# Nanobody variants against a cupin type-2 domain-containing protein

The target is a cupin type-2 domain-containing protein.

Target sequence: MAVIKAADAPRFELPGIEFTGLAAPSRGSGGLCTWRISVAPGVDSAPHTLDEDEVFMVTAGALRVTPDGEELSAGDAVVVLAGDPIAVRNAGSEPATAYIAIRAGFTPKMADGTAVDTPPWAR

Starting nanobody, numbered sequentially: QLQLVESGGGLVQAGGSMRLSCAASGTIEFYVMGWHRQAPGKQRELVAKIVNGSTNYDDSVKGRFTISRDNTKNTVYLQMNSLKVEDTAVYYCAAKVIYLKSDPYWGQGTQVTVSS

Here is the predicted structure of the unmutated complex.
């Protein structure tokens, strides 16, 4: 059993997006990665894909997670299938938060086809 | 606001080697880092890019140039071997945040001159 306390969880930051690393191989989870995101108003990320299915579970605010997808609100969840584009957008005026779950060992791919290593919050 | 400062350029004889460095003012872990070059009278062109462990090279430099990064020093390198006169250009470091729609940050450039 591994407990990840929020106060001890590693944090990572992109402009307008904060990541909190939760379950990951380096933190005792061999099979699943989870993290929390906080997405500032006005963020509209570039699309990318993953080679595993990714679940977004929105907990606050409103968030679109696929380029043509519907906007999700607190309590909603979506599964983005492997190979389908992810692009997070917060068109609202308040921060949006979500939890993410995905199989460990996943590899992102950018829109130009460039493969990238597993993100540091999921290692 | 990420700032980039290139160094290591200069004059080198054809067949020689040179290493360029690009020091960033902050973490580069979440950036696609790249080297571009602009020869006199030509458009700026991508030479190499690196994101985490994945690298990409222009065909004209494959096997001769190697891009690498040191995240603890926030520095990206371009090792240039078997240099040719046609490699003469101003070399620019570029950084683009992964996952976001944003313009790249650019360094000021460093001159590389390859003499025959």
């Amino acid at each position: 059993m591994a407990v990840i306390k929020a106060a001890d969880a590693p944090r990572f930051e992109l402009p307008g997006i904060e990541f909190t690393g939760l379950a990951a191989p380096s933190r005792g989870s061999g099979g699943l990665c989870t993290w929390r995101i906080s997405v500032a108003p006005g963020v509209d990320s570039a699309p990318h894909t993953l080679d595993e299915d990714e679940v977004f579970m929105v907990t606050a605010g409103a968030l679109r997670v696929t380029p043509d997808g519907e906007e999700l609100s607190a309590g909603d969840a979506v599964v983005v299938l492997a190979g389908d584009p992810i692009a997070v957008r917060n068109a609202g005026s308040e921060p949006a938060t979500a939890y993410i779950a995905i199989r460990a060992g996943f590899t992102p791919k950018m829109a130009d086809g460039t493969a990238v290593d597993t993100p540091p919050w999921a290692r | 606001q990420l700032q980039l400062v290139e160094s290591g350029g200069g004059l080198v004889q054809a067949g020689g080697s040179m290493r360029l460095s690009c020091a960033a003012s902050g973490t580069i872990e979440f950036y696609v880092m790249g080297w571009h070059r602009q020869a006199p009278g030509k458009q700026r062109e991508l030479v190499a890019k690196i994101v985490n462990g994945s690298t990409n090279y222009d065909d004209s430099v494959k096997g001769r140039f190697t891009i690498s990064r040191d995240n603890t020093k926030n520095t990206v390198y371009l090792q240039m071997n078997s240099l040719k006169v046609e490699d003469t250009a101003v070399y620019y470091c570029a950084a683009k945040v992964i996952y976001l729609k944003s313009d790249p940050y650019w360094g000021q450039g460093t001159q590389v001159t390859v003499s025959s």

All structures and binding changes here are a computational model's predictions, not measurements.

## CDR2 and the target's 114–117 loop

Per the model, Val51Tyr probably lowers affinity relative to the starting design, which remains the parent. The binder's Val51 rests against target Thr114 and Val116, whereas the tyrosine cannot be placed reliably. Its ring may be too bulky for this spot.

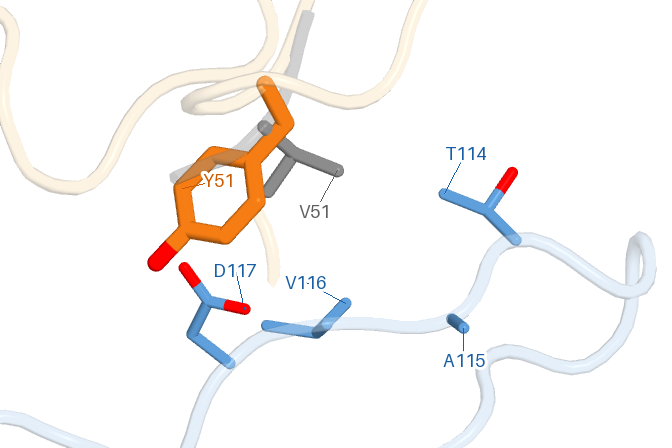
Val51Tyr, with the old side chain in gray, the new one in orange, and target Thr114 through Asp117 in blue. Dashes in these pictures mark polar contacts in a single prediction; the description keeps to bonds found in a majority of the models.

The Ser54Thr variant keeps about the predicted binding strength of the parent. The binder's serine only grazes target Ala115, while threonine hydrogen-bonds to that residue's backbone and leans on target Thr114. The added contacts bring no evident benefit, so serine stays.

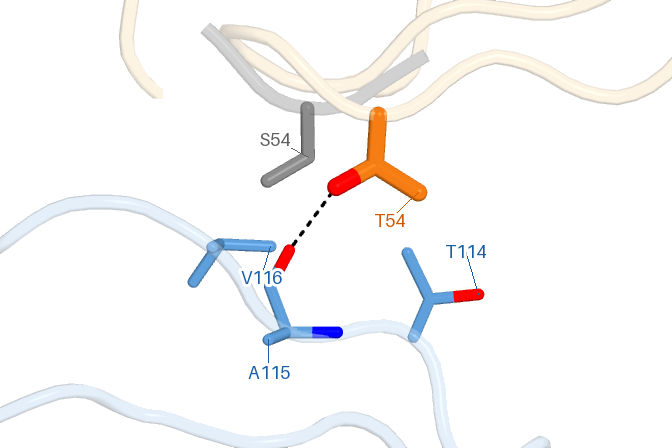
Ser54Thr beside target Thr114, Ala115 and Val116.

As I read the prediction, Gly53Asp is a non-event for binding. The parent's glycine brushes target Asp117, and the new aspartate finds no consistent partner. This position seems to contribute little directly, and the mutation is dropped.

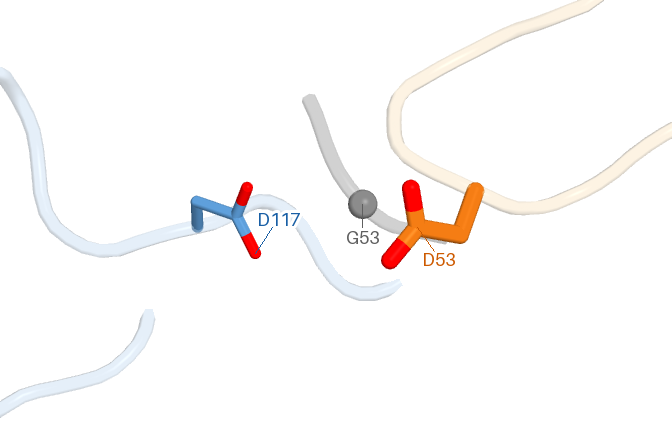
Gly53Asp near target Asp117.

With Val51Ile, the binder is predicted to bind about as strongly as the parent. Valine's contacts with target Thr114 and Val116 give way to an uncertain isoleucine placement, so the structure offers no explanation. The similar branched, nonpolar shapes may account for the tolerance. Valine stays.

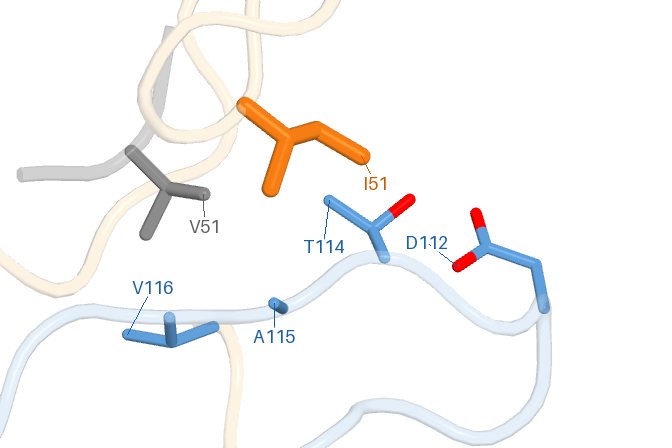
Val51Ile with target Asp112, Thr114, Ala115 and Val116.

## CDR3 and the target's 44–48 loop

Think of Lys101Gly as neutral for predicted binding. The parent's lysine forms a salt bridge with target Asp44 and lies along Asp44, Ser45 and Ala46; glycine only skims Ala46.

Elsewhere, binder Val32, Tyr99 and Leu100 gain contacts with target Met110, Trp121 and Ile17, respectively. Binder Glu29 loses target Pro120, and Tyr99 loses target Leu14 and Met110. This rearrangement may offset the missing salt bridge, but lysine is retained.

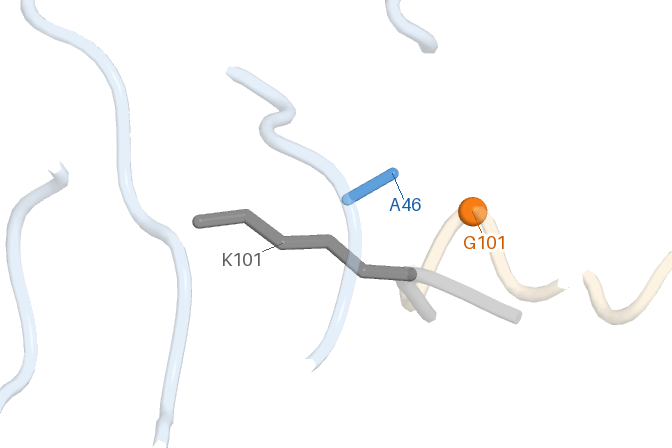
Lys101Gly near target Ala46, with the old binder overlaid on the new pose.

The model suggests that Tyr99Arg lowers affinity for the target. The parent's tyrosine sits against target Leu14, His48 and Met110 and shares a backbone hydrogen bond with Ala46. Arginine has no dependable placement, and its charge plausibly suits these largely nonpolar neighbors poorly. The parent is unchanged.

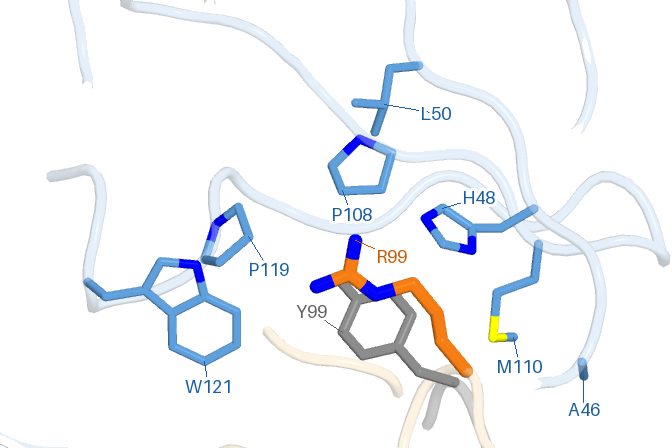
Tyr99Arg among target Ala46, His48, Pro108, Met110 and Trp121.

## CDR2 at target Asp117

The Asn52Ser variant gains predicted binding strength over the parent and takes its place. The binder's asparagine touches target Asp117. Serine keeps that contact, adds target Val116 and hydrogen-bonds to the Asp117 backbone, although binder Tyr99 loses target Met110. The shorter side chain probably lets a hydroxyl sit close to the target's main chain.

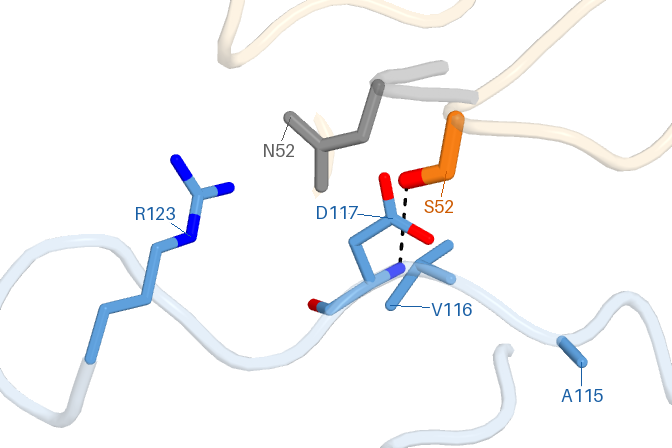
Asn52Ser with target Ala115, Val116, Asp117 and Arg123.

The way I see it, Ser52Lys is a large loss for predicted binding, and serine stays. The parent's Ser52 fits against target Val116 and the Asp117 backbone, while the model cannot settle on a position for lysine. Even with an acidic residue nearby, a long, positive side chain appears unsuited to this close approach.

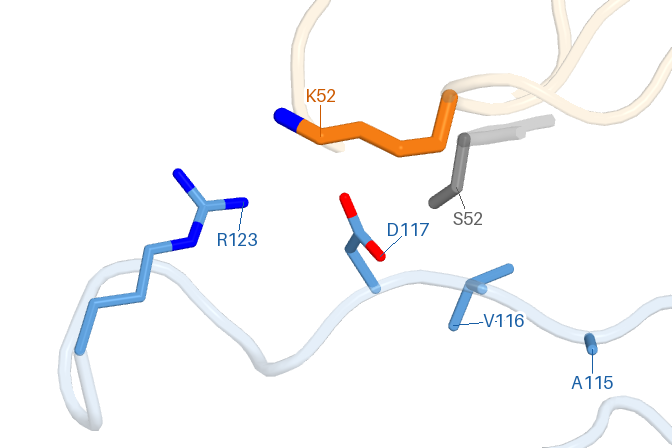
Ser52Lys with target Ala115, Val116, Asp117 and Arg123.

## The CDRs along the target's C-terminal stretch

Evaluated in the Ser52 parent, Tyr99Arg is predicted to bind far more weakly and is discarded. Tyrosine here contacts target Leu14 and His48 and keeps its backbone bond to Ala46. Arginine's placement is again uncertain. A loss in both backgrounds suggests a mismatch with the site itself.

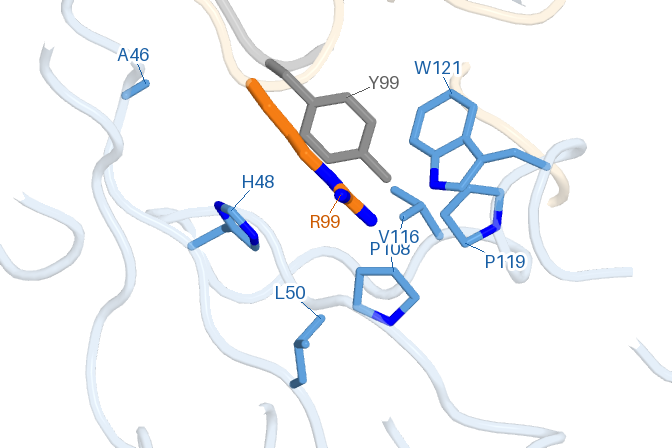
Tyr99Arg among target Ala46, His48, Pro108, Val116 and Trp121.

Per the model, Val51Ile probably leaves this parent's affinity about the same too. The binder's valine now touches target Met110 and Thr114. Isoleucine touches Thr114 and Val116, and binder Tyr99 regains Met110. This looks like an even exchange of packing, and valine is kept.

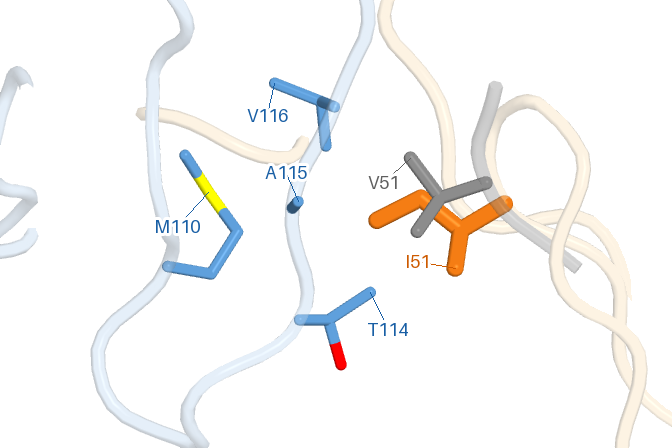
Val51Ile beside target Met110, Thr114, Ala115 and Val116.

The Glu29Phe variant, in CDR1, roughly matches the parent's computed binding strength. Glutamate forms a salt bridge with target Arg123, whereas phenylalanine lies against target Pro119, Pro120 and Arg123. Aromatic rings pack well on prolines, which may repay the lost charge pair. Glutamate remains.

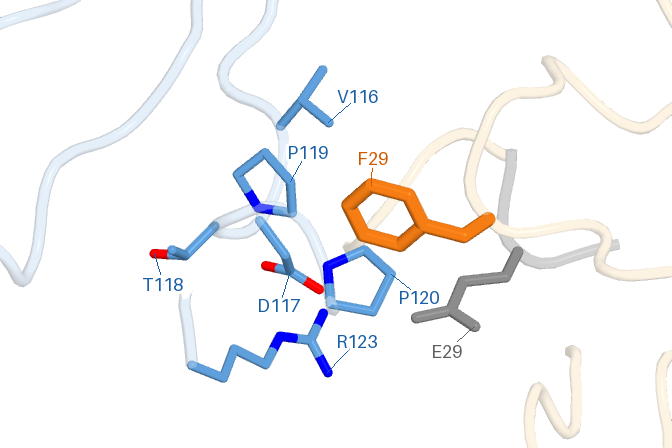
Glu29Phe near target Pro119, Pro120 and Arg123.

## CDR3 at target His48

Think of Tyr99Ile as a predicted downgrade from the parent, so it is not carried forward. Tyrosine spans target Leu14 and His48, but isoleucine's contacts cannot be assigned with confidence. Hydrophobicity alone seems insufficient, perhaps because a short, branched side chain lacks the ring's reach and flat face.

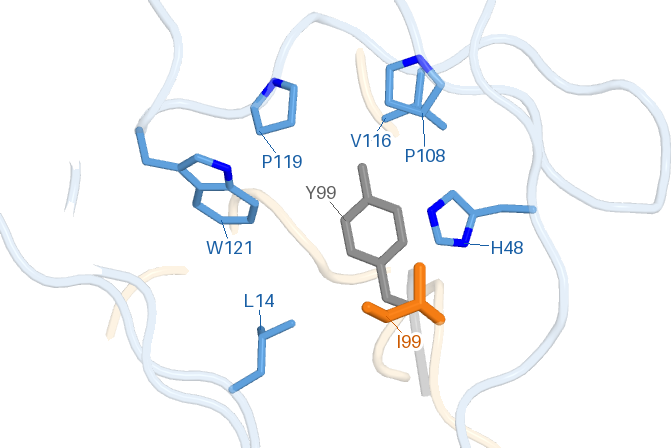
Tyr99Ile among target Leu14, His48, Pro108 and Trp121.

With Tyr99Phe, the binder is expected to bind about as strongly as the parent. Phenylalanine preserves the backbone bond to target Ala46 and the contact with His48, trading target Leu14 for Pro108. Together with the arginine and isoleucine variants, this suggests that the ring matters more than the hydroxyl. Tyrosine stays.

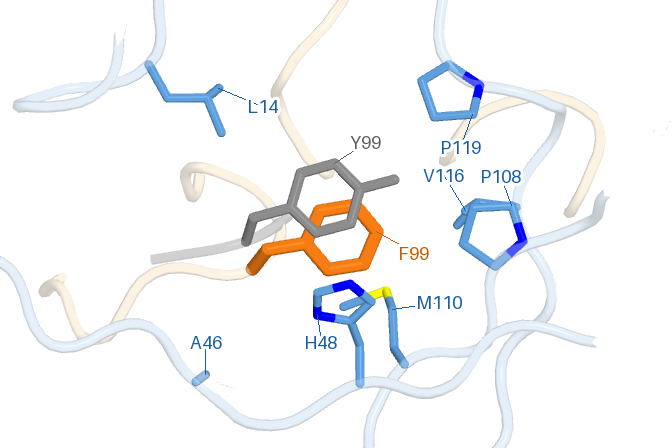
Tyr99Phe with target Leu14, Ala46, His48 and Pro108.

## CDR3 and CDR1 around target Leu14 and Pro15

According to the model, Leu100Met probably boosts affinity, and this variant becomes the parent. The binder's leucine contacts target Pro15 and Ser45. Methionine keeps both and also reaches target Leu14 and Ile17. Its flexible, unbranched chain likely follows this nonpolar surface more closely than leucine's forked tip can.

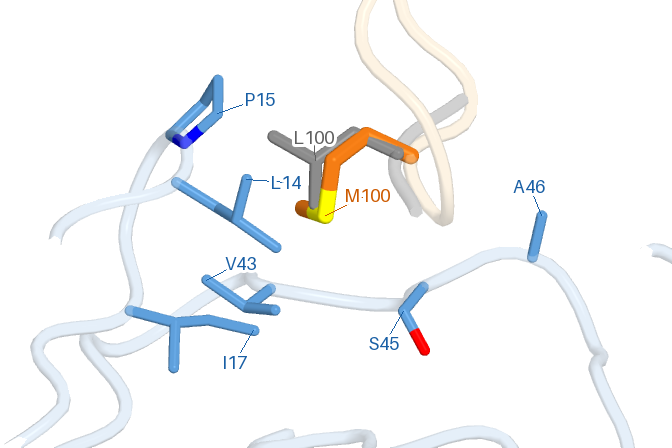
Leu100Met with target Leu14, Pro15, Ile17 and Ser45.

I read Val97Leu as making little difference to predicted binding. The parent's valine, in CDR3, rests on target Pro15, and leucine extends to Leu14 as well. Extra contact with Leu14 is apparently not enough by itself, so valine is retained.

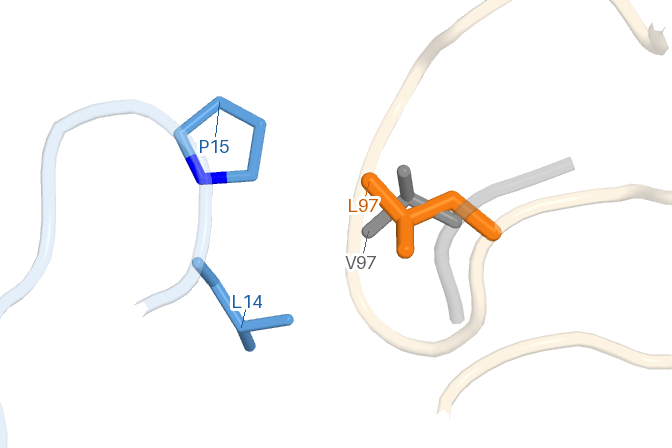
Val97Leu beside target Leu14 and Pro15.

With Phe30Leu in CDR1, the binder is predicted to bind more strongly than the parent, and the mutation is carried forward. Phenylalanine contacts target Phe12, Leu14, Pro120 and Trp121, and leucine keeps all but Phe12. The contacts do not explain the gain, though a smaller side chain may fit with less strain.

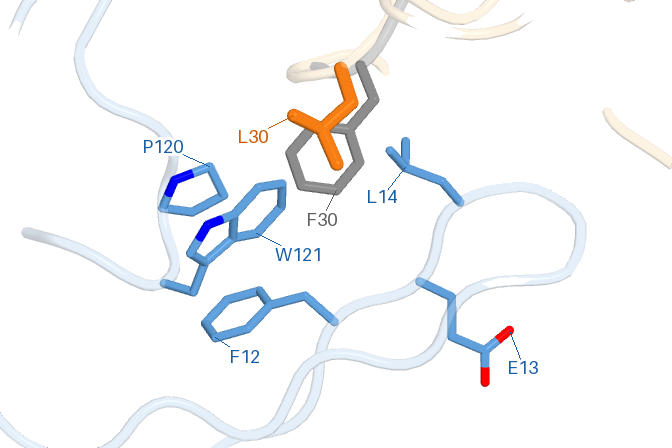
Phe30Leu among target Phe12, Leu14, Pro120 and Trp121.

Think of Met100Tyr as a large downgrade to predicted binding, which leaves methionine in the parent. Tyrosine keeps target Leu14 and Pro15 and adds a hydrogen bond to the Pro15 backbone, but gives up Ile17 and Ser45. Binder Lys101 also loses its salt bridge to target Asp44 and its contacts with Ser45 and Ala46. The rigid ring may push this part of CDR3 away from that target loop.

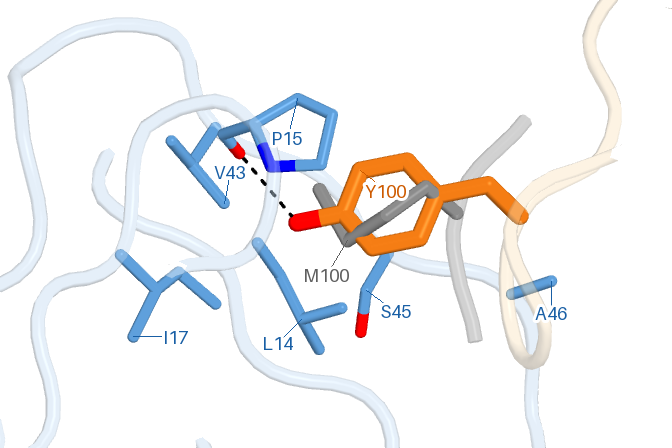
Met100Tyr with target Leu14, Pro15, Ile17, Ser45 and Ala46.

## The whole interface

The best design carries Phe30Leu, Asn52Ser and Leu100Met, and is predicted to bind far better than the starting nanobody.

Final sequence: QLQLVESGGGLVQAGGSMRLSCAASGTIELYVMGWHRQAPGKQRELVAKIVSGSTNYDDSVKGRFTISRDNTKNTVYLQMNSLKVEDTAVYYCAAKVIYMKSDPYWGQGTQVTVSS

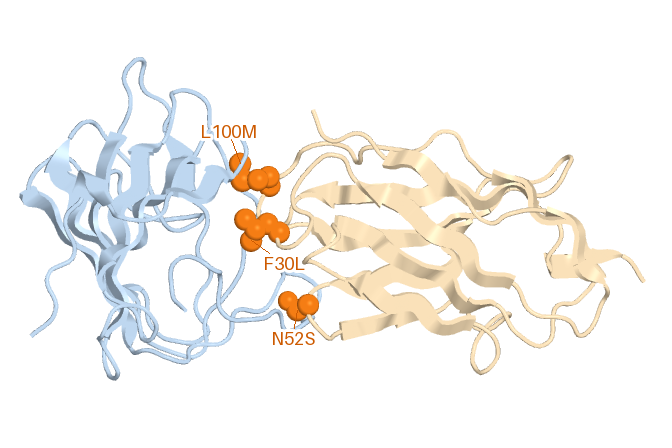
The final complex, with the target in pale blue, the binder in pale orange, and binder Leu30, Ser52 and Met100 as orange spheres.

The final interface is modelled with moderate confidence. The predictions favor well-fitted nonpolar side chains around target Leu14: leucine at binder position 30, which also meets target Pro120 and Trp121, and flexible methionine at position 100, reaching target Pro15 and Ile17. At binder position 99 they favor an aromatic ring, tyrosine or phenylalanine, against target His48, with the backbone bonded to Ala46.

In CDR2, they favor a small hydrogen-bonding serine at position 52, next to the target's Asp117 backbone, and valine or isoleucine at 51. Binder positions 29, 53, 54, 97 and 101 each tolerate the one alternative tried, even where it removes a salt bridge.

The predictions argue against tyrosine at binder positions 51 and 100, lysine at 52, and arginine or isoleucine at 99. Overall, they favor side chains matched to the local shape over added bulk or added contacts alone.